The starting design is a nanobody (VHH) modeled against a DUF669 domain-containing protein from Phascolarctobacterium faecium. Because the structures are computed rather than measured, every effect on binding described here is a prediction.

Target sequence: MAIKLVETGFSIIPEGIYIFKIVEVEYKKDFGKMIITLATKKGMKQIERYNLVKSNGEANEGAMKAFSFFAKTALNDFSLDEIDENDLIGCFVKGVIEHDRRESTKDPDKMVTFTKLTNLEPAIGFEESESSKGDPLDDLDNL

Starting nanobody: EVQLVESGGGLVQAGGSLRLSCVASGITLSRRNVAWYRQPPGNERDWVATILGSRTSYADSVKGRFTVSRDNAKNTLYLQMNSLEPEDTATYYCWDGKKDIWGQGTLVTVSS

The two are predicted to dock like this:
Amino acid sequence: MAIKLVETGFSIIPEGIYIFKIVEVEYKKDFGKMIITLATKKGMKQIERYNLVKSNGEANEGAMKAFSFFAKTALNDFSLDEIDENDLIGCFVKGVIEHDRRESTKDPDKMVTFTKLTNLEPAIGFEESESSKGDPLDDLDNL
Amino acid sequence: EVQLVESGGGLVQAGGSLRLSCVASGITLSRRNVAWYRQPPGNERDWVATILGSRTSYADSVKGRFTVSRDNAKNTLYLQMNSLEPEDTATYYCWDGKKDIWGQGTLVTVSS
């Protein structure tokens, strides 16, 4: 009888709709970088990065809007005007993973795949289906 | 040490009410994603209610009957359960999303 080994390496998240838990937040204040680590129920990781300050030191309004929308979605409170970014840890979002295949900048004969997280919606927790059937987000809309 | 301790469970007749408490130590519950879950006998753990900031959310099966609240001064999460039905019989757990920790649970039994 053989013991079946389990995967121990990093896996790219397949395209689809997922519930993510925010598991880590790092704000590199001196560089204006916000780094958010999200995990699926199965433990696959997605990293969202927001460069809130441009290289010239000015605020990056596009990144600020994107991060603000992310934070308000995770906290399910679109009336917020400020946050402590550590309040995001343990909150959930629903989103879509899409693949973006590009030529490698180091080797144009190789293709690389990036994951994009789009269409963010509020979520309650992993007990929701990863499909939309019976979606607790409809319940949140009623509150 | 971080702990969540549930209490208030017991045996109650259908149509009755109970209030569950979850006292936290080692963490401050304010401004966090905290929730009640329940595990019916022989079944998986089901989401019941969430409080996040000032917003509350409920599973369809408990809407209008259960109310989640938080007393920040007492660092305590509450679940007021009214109009209890036998289907509400379960062990009830509080959960803190940030630390991903659970309490020990408190058993609620609703007799017909």

Residues are numbered sequentially along each chain, without an antibody numbering scheme. In CDR1, R31 packs against target D87 and forms a salt bridge with it, while N33 hydrogen-bonds to the backbone of target G90. Framework W47 rests on target I124 and E127. In CDR2, L52 lies against target L75 and C91, and R55 reaches target N76 and D77. CDR3 places W95 on target F92, K98 beside target N86 and I89, and both G97 and D100 at target K21. This design is the first running best.

## Variant 1: R55Y and W95D

Binder R55 hydrogen-bonds to the backbone of target N76 and packs against N76 and D77, while W95 covers target F92. The binder bearing R55Y and W95D is predicted to stick to the target far worse than the running best. No reliable pose emerges. Putting a carboxylate against a phenyl ring is a plausible cause, although the two mutations cannot be separated.

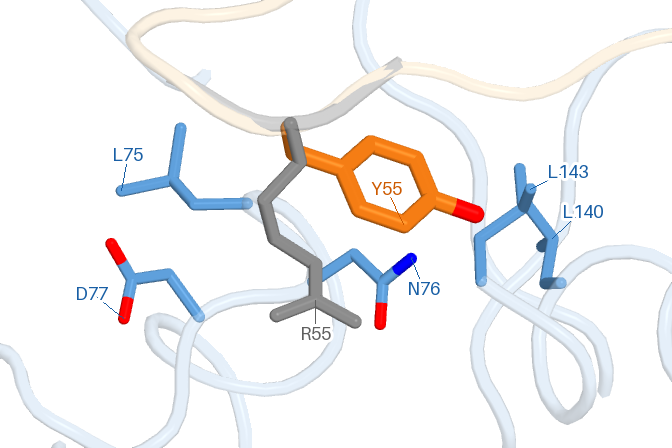
R55Y overlaid on the earlier pose near target L75, N76 and D77, with the old side chain gray, the new one orange and target residues blue. Only one of the repeated predictions is pictured each time, with dashes for its possible hydrogen bonds; the text follows the consensus of the predictions, so the two can differ.

## Variant 2: N33L and K98S

Binder N33 and K98 hydrogen-bond to the target backbone at G90 and N86 respectively, and K98 also lies along target I89. With N33L and K98S, the complex is expected to form far less readily, and its arrangement becomes uncertain. Leucine has no polar side-chain group and serine has little reach, so either could remove an anchor.

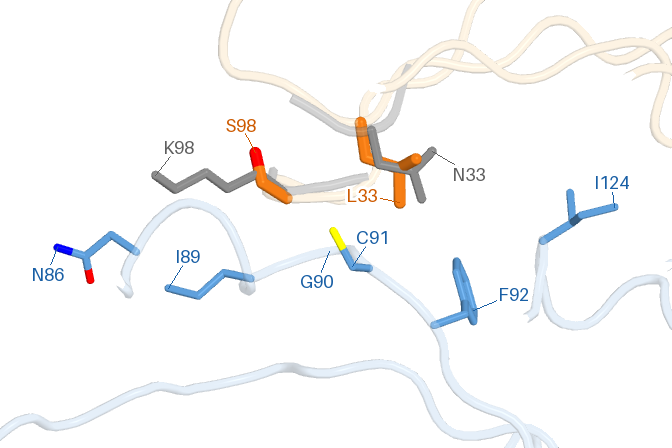
N33L and K98S overlaid on the earlier pose, near target N86, I89 and G90.

## Variant 3: S54R

Binder S54, in CDR2, has no stable contact with the target. The S54R variant is predicted to bind better. The pose shifts, and R54 forms a salt bridge with target D77 and a hydrogen bond with S79. A long cationic side chain probably reaches an acidic patch that serine cannot. S54R is carried forward.

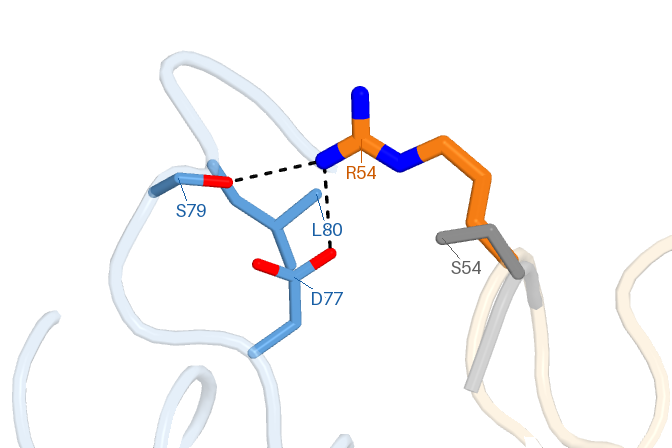
S54R with target D77, S79 and L80.

## Variant 4: R55V

In the new running best, binder R55 still packs against target N76 and bonds to its backbone. The modeled complex suggests that R55V leaves binding about the same. Valine only grazes N76, so the arginine's contacts appear dispensable here. The mutation is not kept.

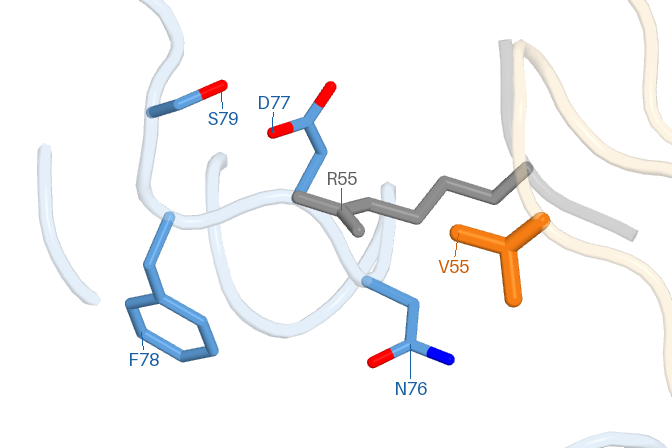
R55V beside target N76 and D77.

## Variant 5: L52I and S57T

In CDR2, L52 contacts target L75 and C91, and S57 contacts target I124. Together, L52I and S57T greatly weaken predicted binding. The model finds no dependable placement. Both mutations add a branch next to the backbone, which may crowd a close fit, but neither is tested alone.

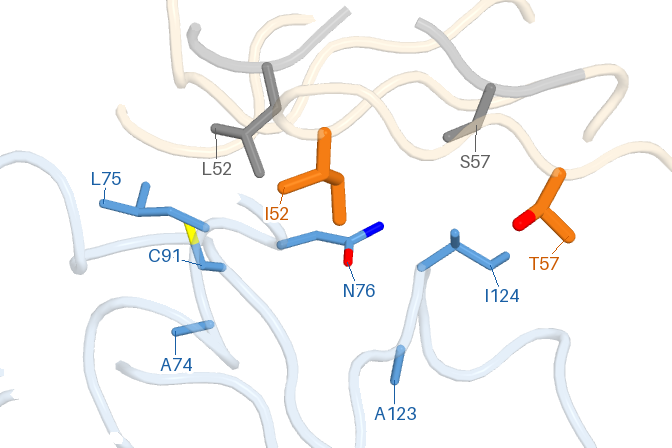
L52I and S57T with target L75, C91 and I124.

## Variant 6: R55E

This mutation reverses the charge of binder R55, which meets target N76. The binder bearing R55E is expected to hold the target far more weakly than the running best, and it has no well-defined pose. Since neutral valine is tolerated, the likely problem is the added negative charge near target D77, more than the loss of arginine.

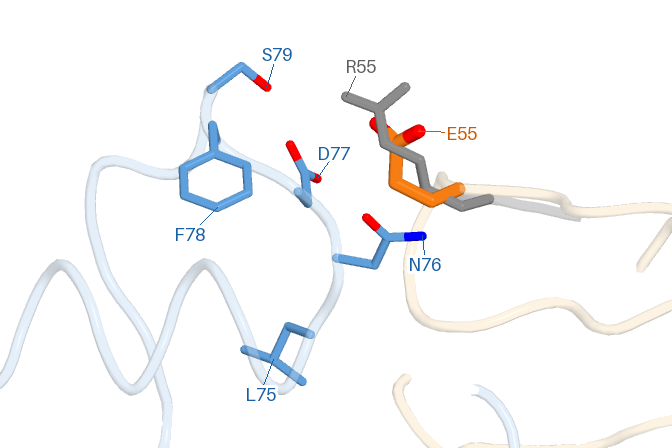
R55E near target N76, D77 and F78.

## Variant 7: D100V

Binder D100, in CDR3, forms a salt bridge with target K21. Upon D100V, the complex is predicted to form far less readily. No credible pose remains. Valine cannot pair with lysine, which may account for part of the loss.

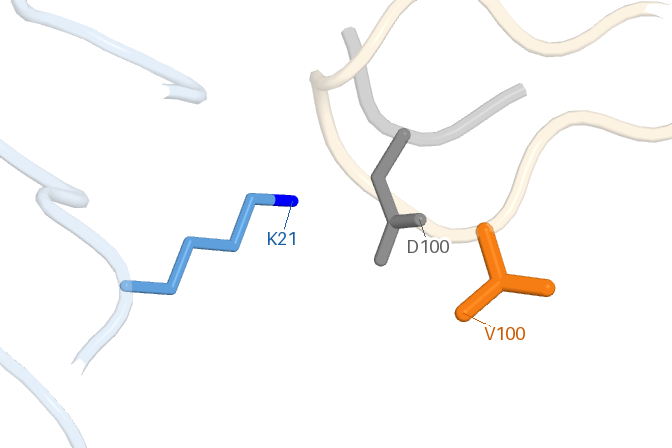
D100V overlaid on the earlier pose, with target K21.

## Variant 8: R31L

Binder R31 now forms salt bridges with target D84 and D87 and packs against the latter. The R31L variant binds far worse in the prediction, without settling into a clear pose. Leucine offers these carboxylates neither charge nor hydrogen bonds, suggesting that the pairing matters more than the packing.

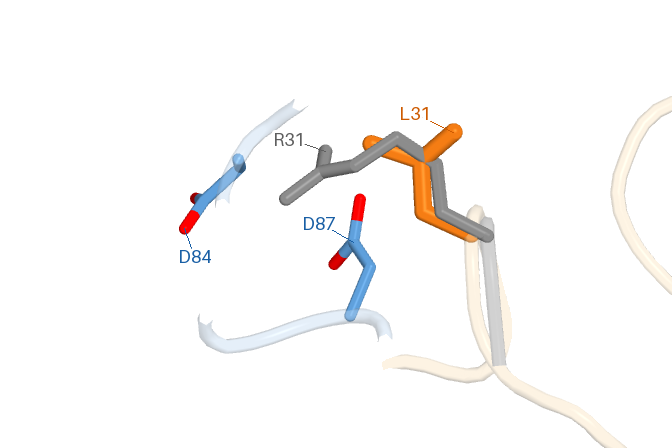
R31L overlaid on the earlier pose, with target D84 and D87.

## Variant 9: L52I and G53S

Binder L52 touches target L75 and C91, whereas neighboring G53 makes no steady contact. The modeled complex suggests that L52I with G53S loosens binding relative to the running best. I52 keeps L75 but loses C91, and S53 only brushes target D77. Both variants containing L52I fare poorly, which casts suspicion on isoleucine's shape, although replacing glycine could also strain the loop.

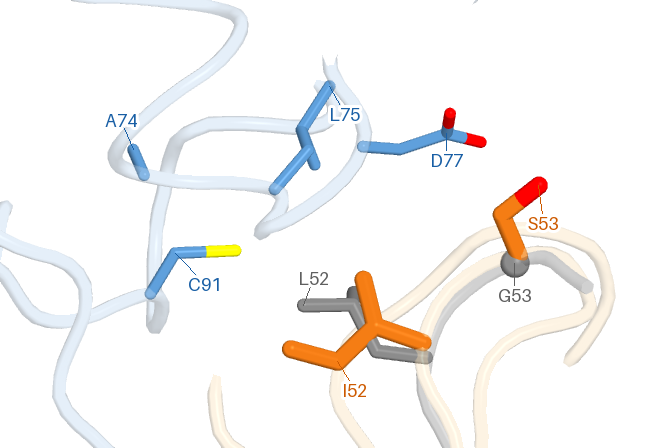
L52I and G53S with target L75, D77 and C91.

## Variant 10: R55N and S57Y

Binder R55 engages target N76, and S57 rests against target I124. The combination of R55N and S57Y strengthens predicted binding. N55 preserves the hydrogen bond to the N76 backbone, while Y57 packs on I124 and adds its own hydrogen bond to N76. Tyrosine plausibly suits a spot with both nonpolar and polar neighbors, but the gain belongs to the pair. Both mutations enter the running best.

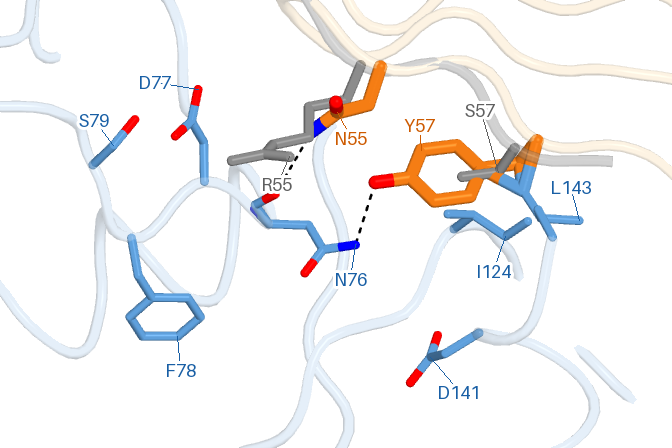
R55N and S57Y with target N76, D77 and I124.

## Variant 11: K98H

Binder K98 bonds to the backbone of target N86 and lies against I89. The binder bearing K98H is predicted to stick less well than the running best. In a shifted pose, histidine retains both contacts and also packs on N86, so the contacts do not explain the decline. Lysine's charge or flexibility may matter.

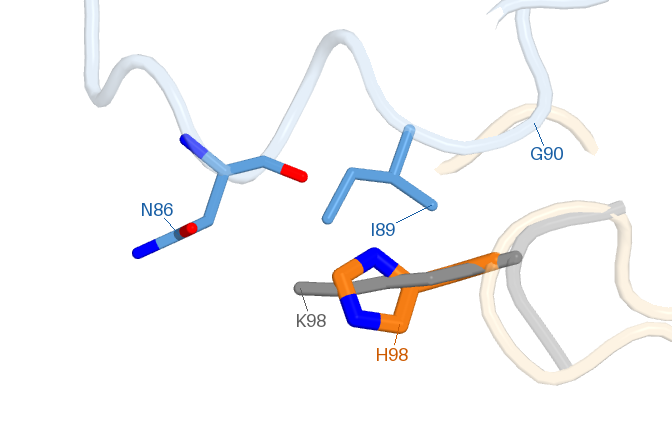
K98H with target N86, I89 and G90.

## Variant 12: Y57W

Binder Y57 combines a hydrogen bond to target N76 with packing on I124. With Y57W, the complex is expected to form less readily. Tryptophan packs against both residues but loses the hydrogen bond, suggesting that tyrosine's hydroxyl is worth more than a larger ring.

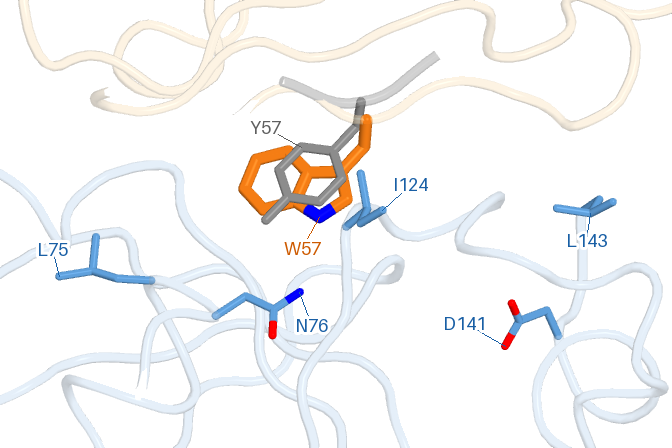
Y57W with target L75, N76 and I124.

## Variant 13: L52R

By this stage, binder L52 packs only against target L75. The L52R variant is predicted to bind far worse, and no trustworthy pose is obtained. A long, charged side chain is probably hard to accommodate against this nonpolar surface.

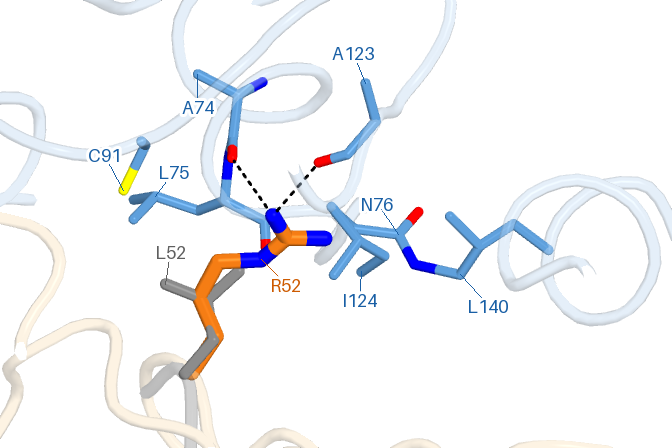
L52R near target A74, L75 and C91.

## Variant 14: G97A

Binder G97 hydrogen-bonds through its backbone to target K21. The modeled complex suggests that G97A tightens binding. Alanine keeps that bond and adds packing against target G90. The pose shifts, costing binder R31 its packing on D87 and binder D100 its salt bridge with K21. The methyl group may fill a small gap or steady CDR3 enough to outweigh these losses. G97A is carried forward.

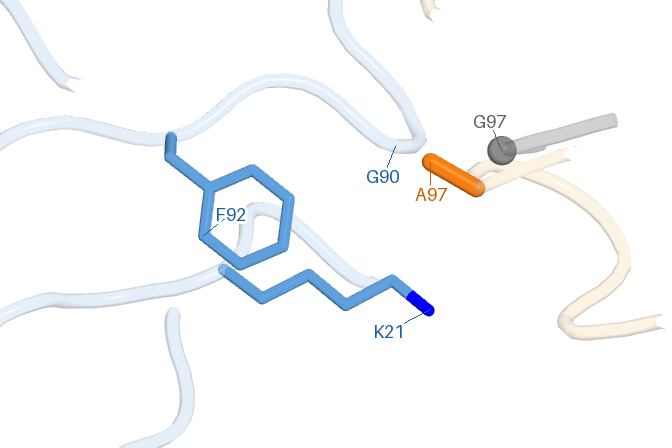
G97A with target K21, G90 and F92.

## Variant 15: Y58L

Binder Y58, in CDR2, has no persistent target contact. Y58L leaves predicted binding essentially unchanged. Although the pose shifts, leucine also stays out of contact, consistent with a position that contributes little to the interface. The running best retains tyrosine.

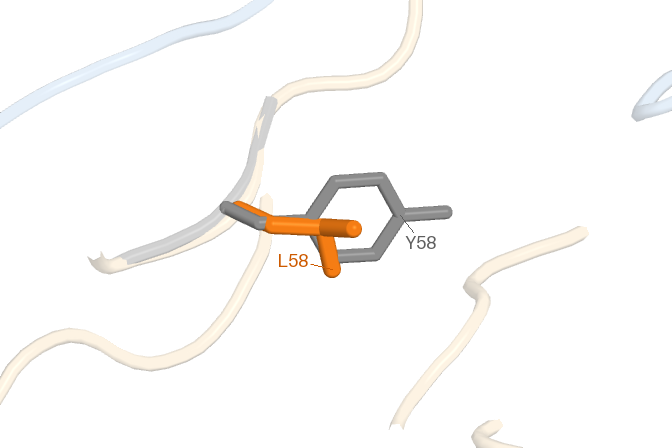
Y58L with the old binder overlaid on the new pose and no target residue close enough to draw.

## Variant 16: D100V

D100V is now made in a background where binder D100 only grazes target K21. The binder bearing it is predicted to stick far worse than the running best. The pose shifts and valine likewise grazes K21, so direct contacts do not account for the loss. Taken with variant 7, this suggests that aspartate does more than form a salt bridge, perhaps supporting the loop's shape or attracting K21 from a distance.

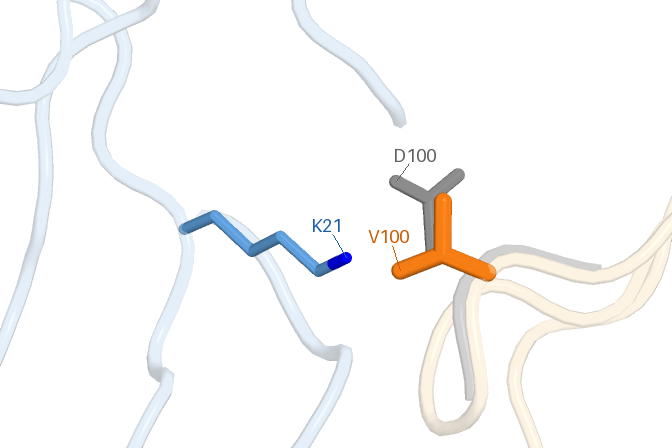
D100V beside target K21.

## The final design and the target's preferences

The best design overall is variant 14, which carries S54R, R55N, S57Y and G97A. It is predicted to bind far better than the starting design, with moderate confidence in the modeled interface.

Final nanobody: EVQLVESGGGLVQAGGSLRLSCVASGITLSRRNVAWYRQPPGNERDWVATILGRNTYYADSVKGRFTVSRDNAKNTLYLQMNSLEPEDTATYYCWDAKKDIWGQGTLVTVSS

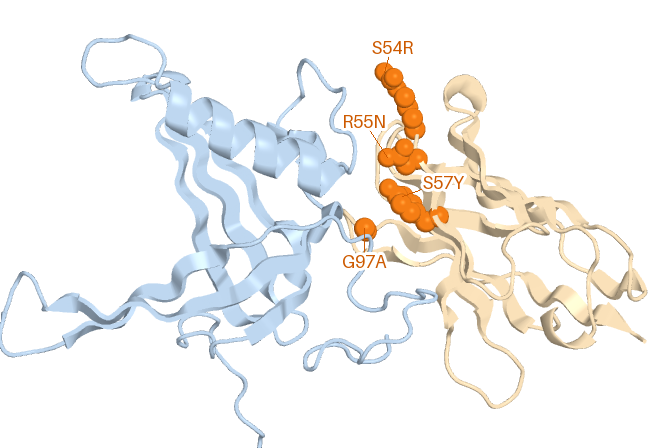
The final complex, with the target pale blue, the binder pale orange and the side chains that differ from the start as orange spheres.

The predictions favor a binder that combines fitted nonpolar packing with well-placed polar groups. The packing comes from binder L52 on target L75, W47 and Y57 on I124, W95 on F92, and the small A97 on G90. Tyrosine is preferred to tryptophan at 57, probably because it also hydrogen-bonds to target N76. Binder N33, N55 and K98 bond to the target backbone at G90, N76 and N86, while the backbone of A97 meets K21. Support for N33 and W95 comes only from their contacts and from paired mutations, and W47 is never varied.

Among charged residues, the models favor arginine at binder position 31, facing target D87, lysine at 98, and aspartate at 100 even without a salt bridge. Arginine at 54 also helps when introduced, although its contacts with target D77 and S79 are not steady in the final model. Position 55 accepts valine or asparagine, and 58 tolerates leucine. The predictions argue against a negative charge at 55, arginine and possibly isoleucine at 52, histidine at 98, and aliphatic replacements for the charges at 31 and 100.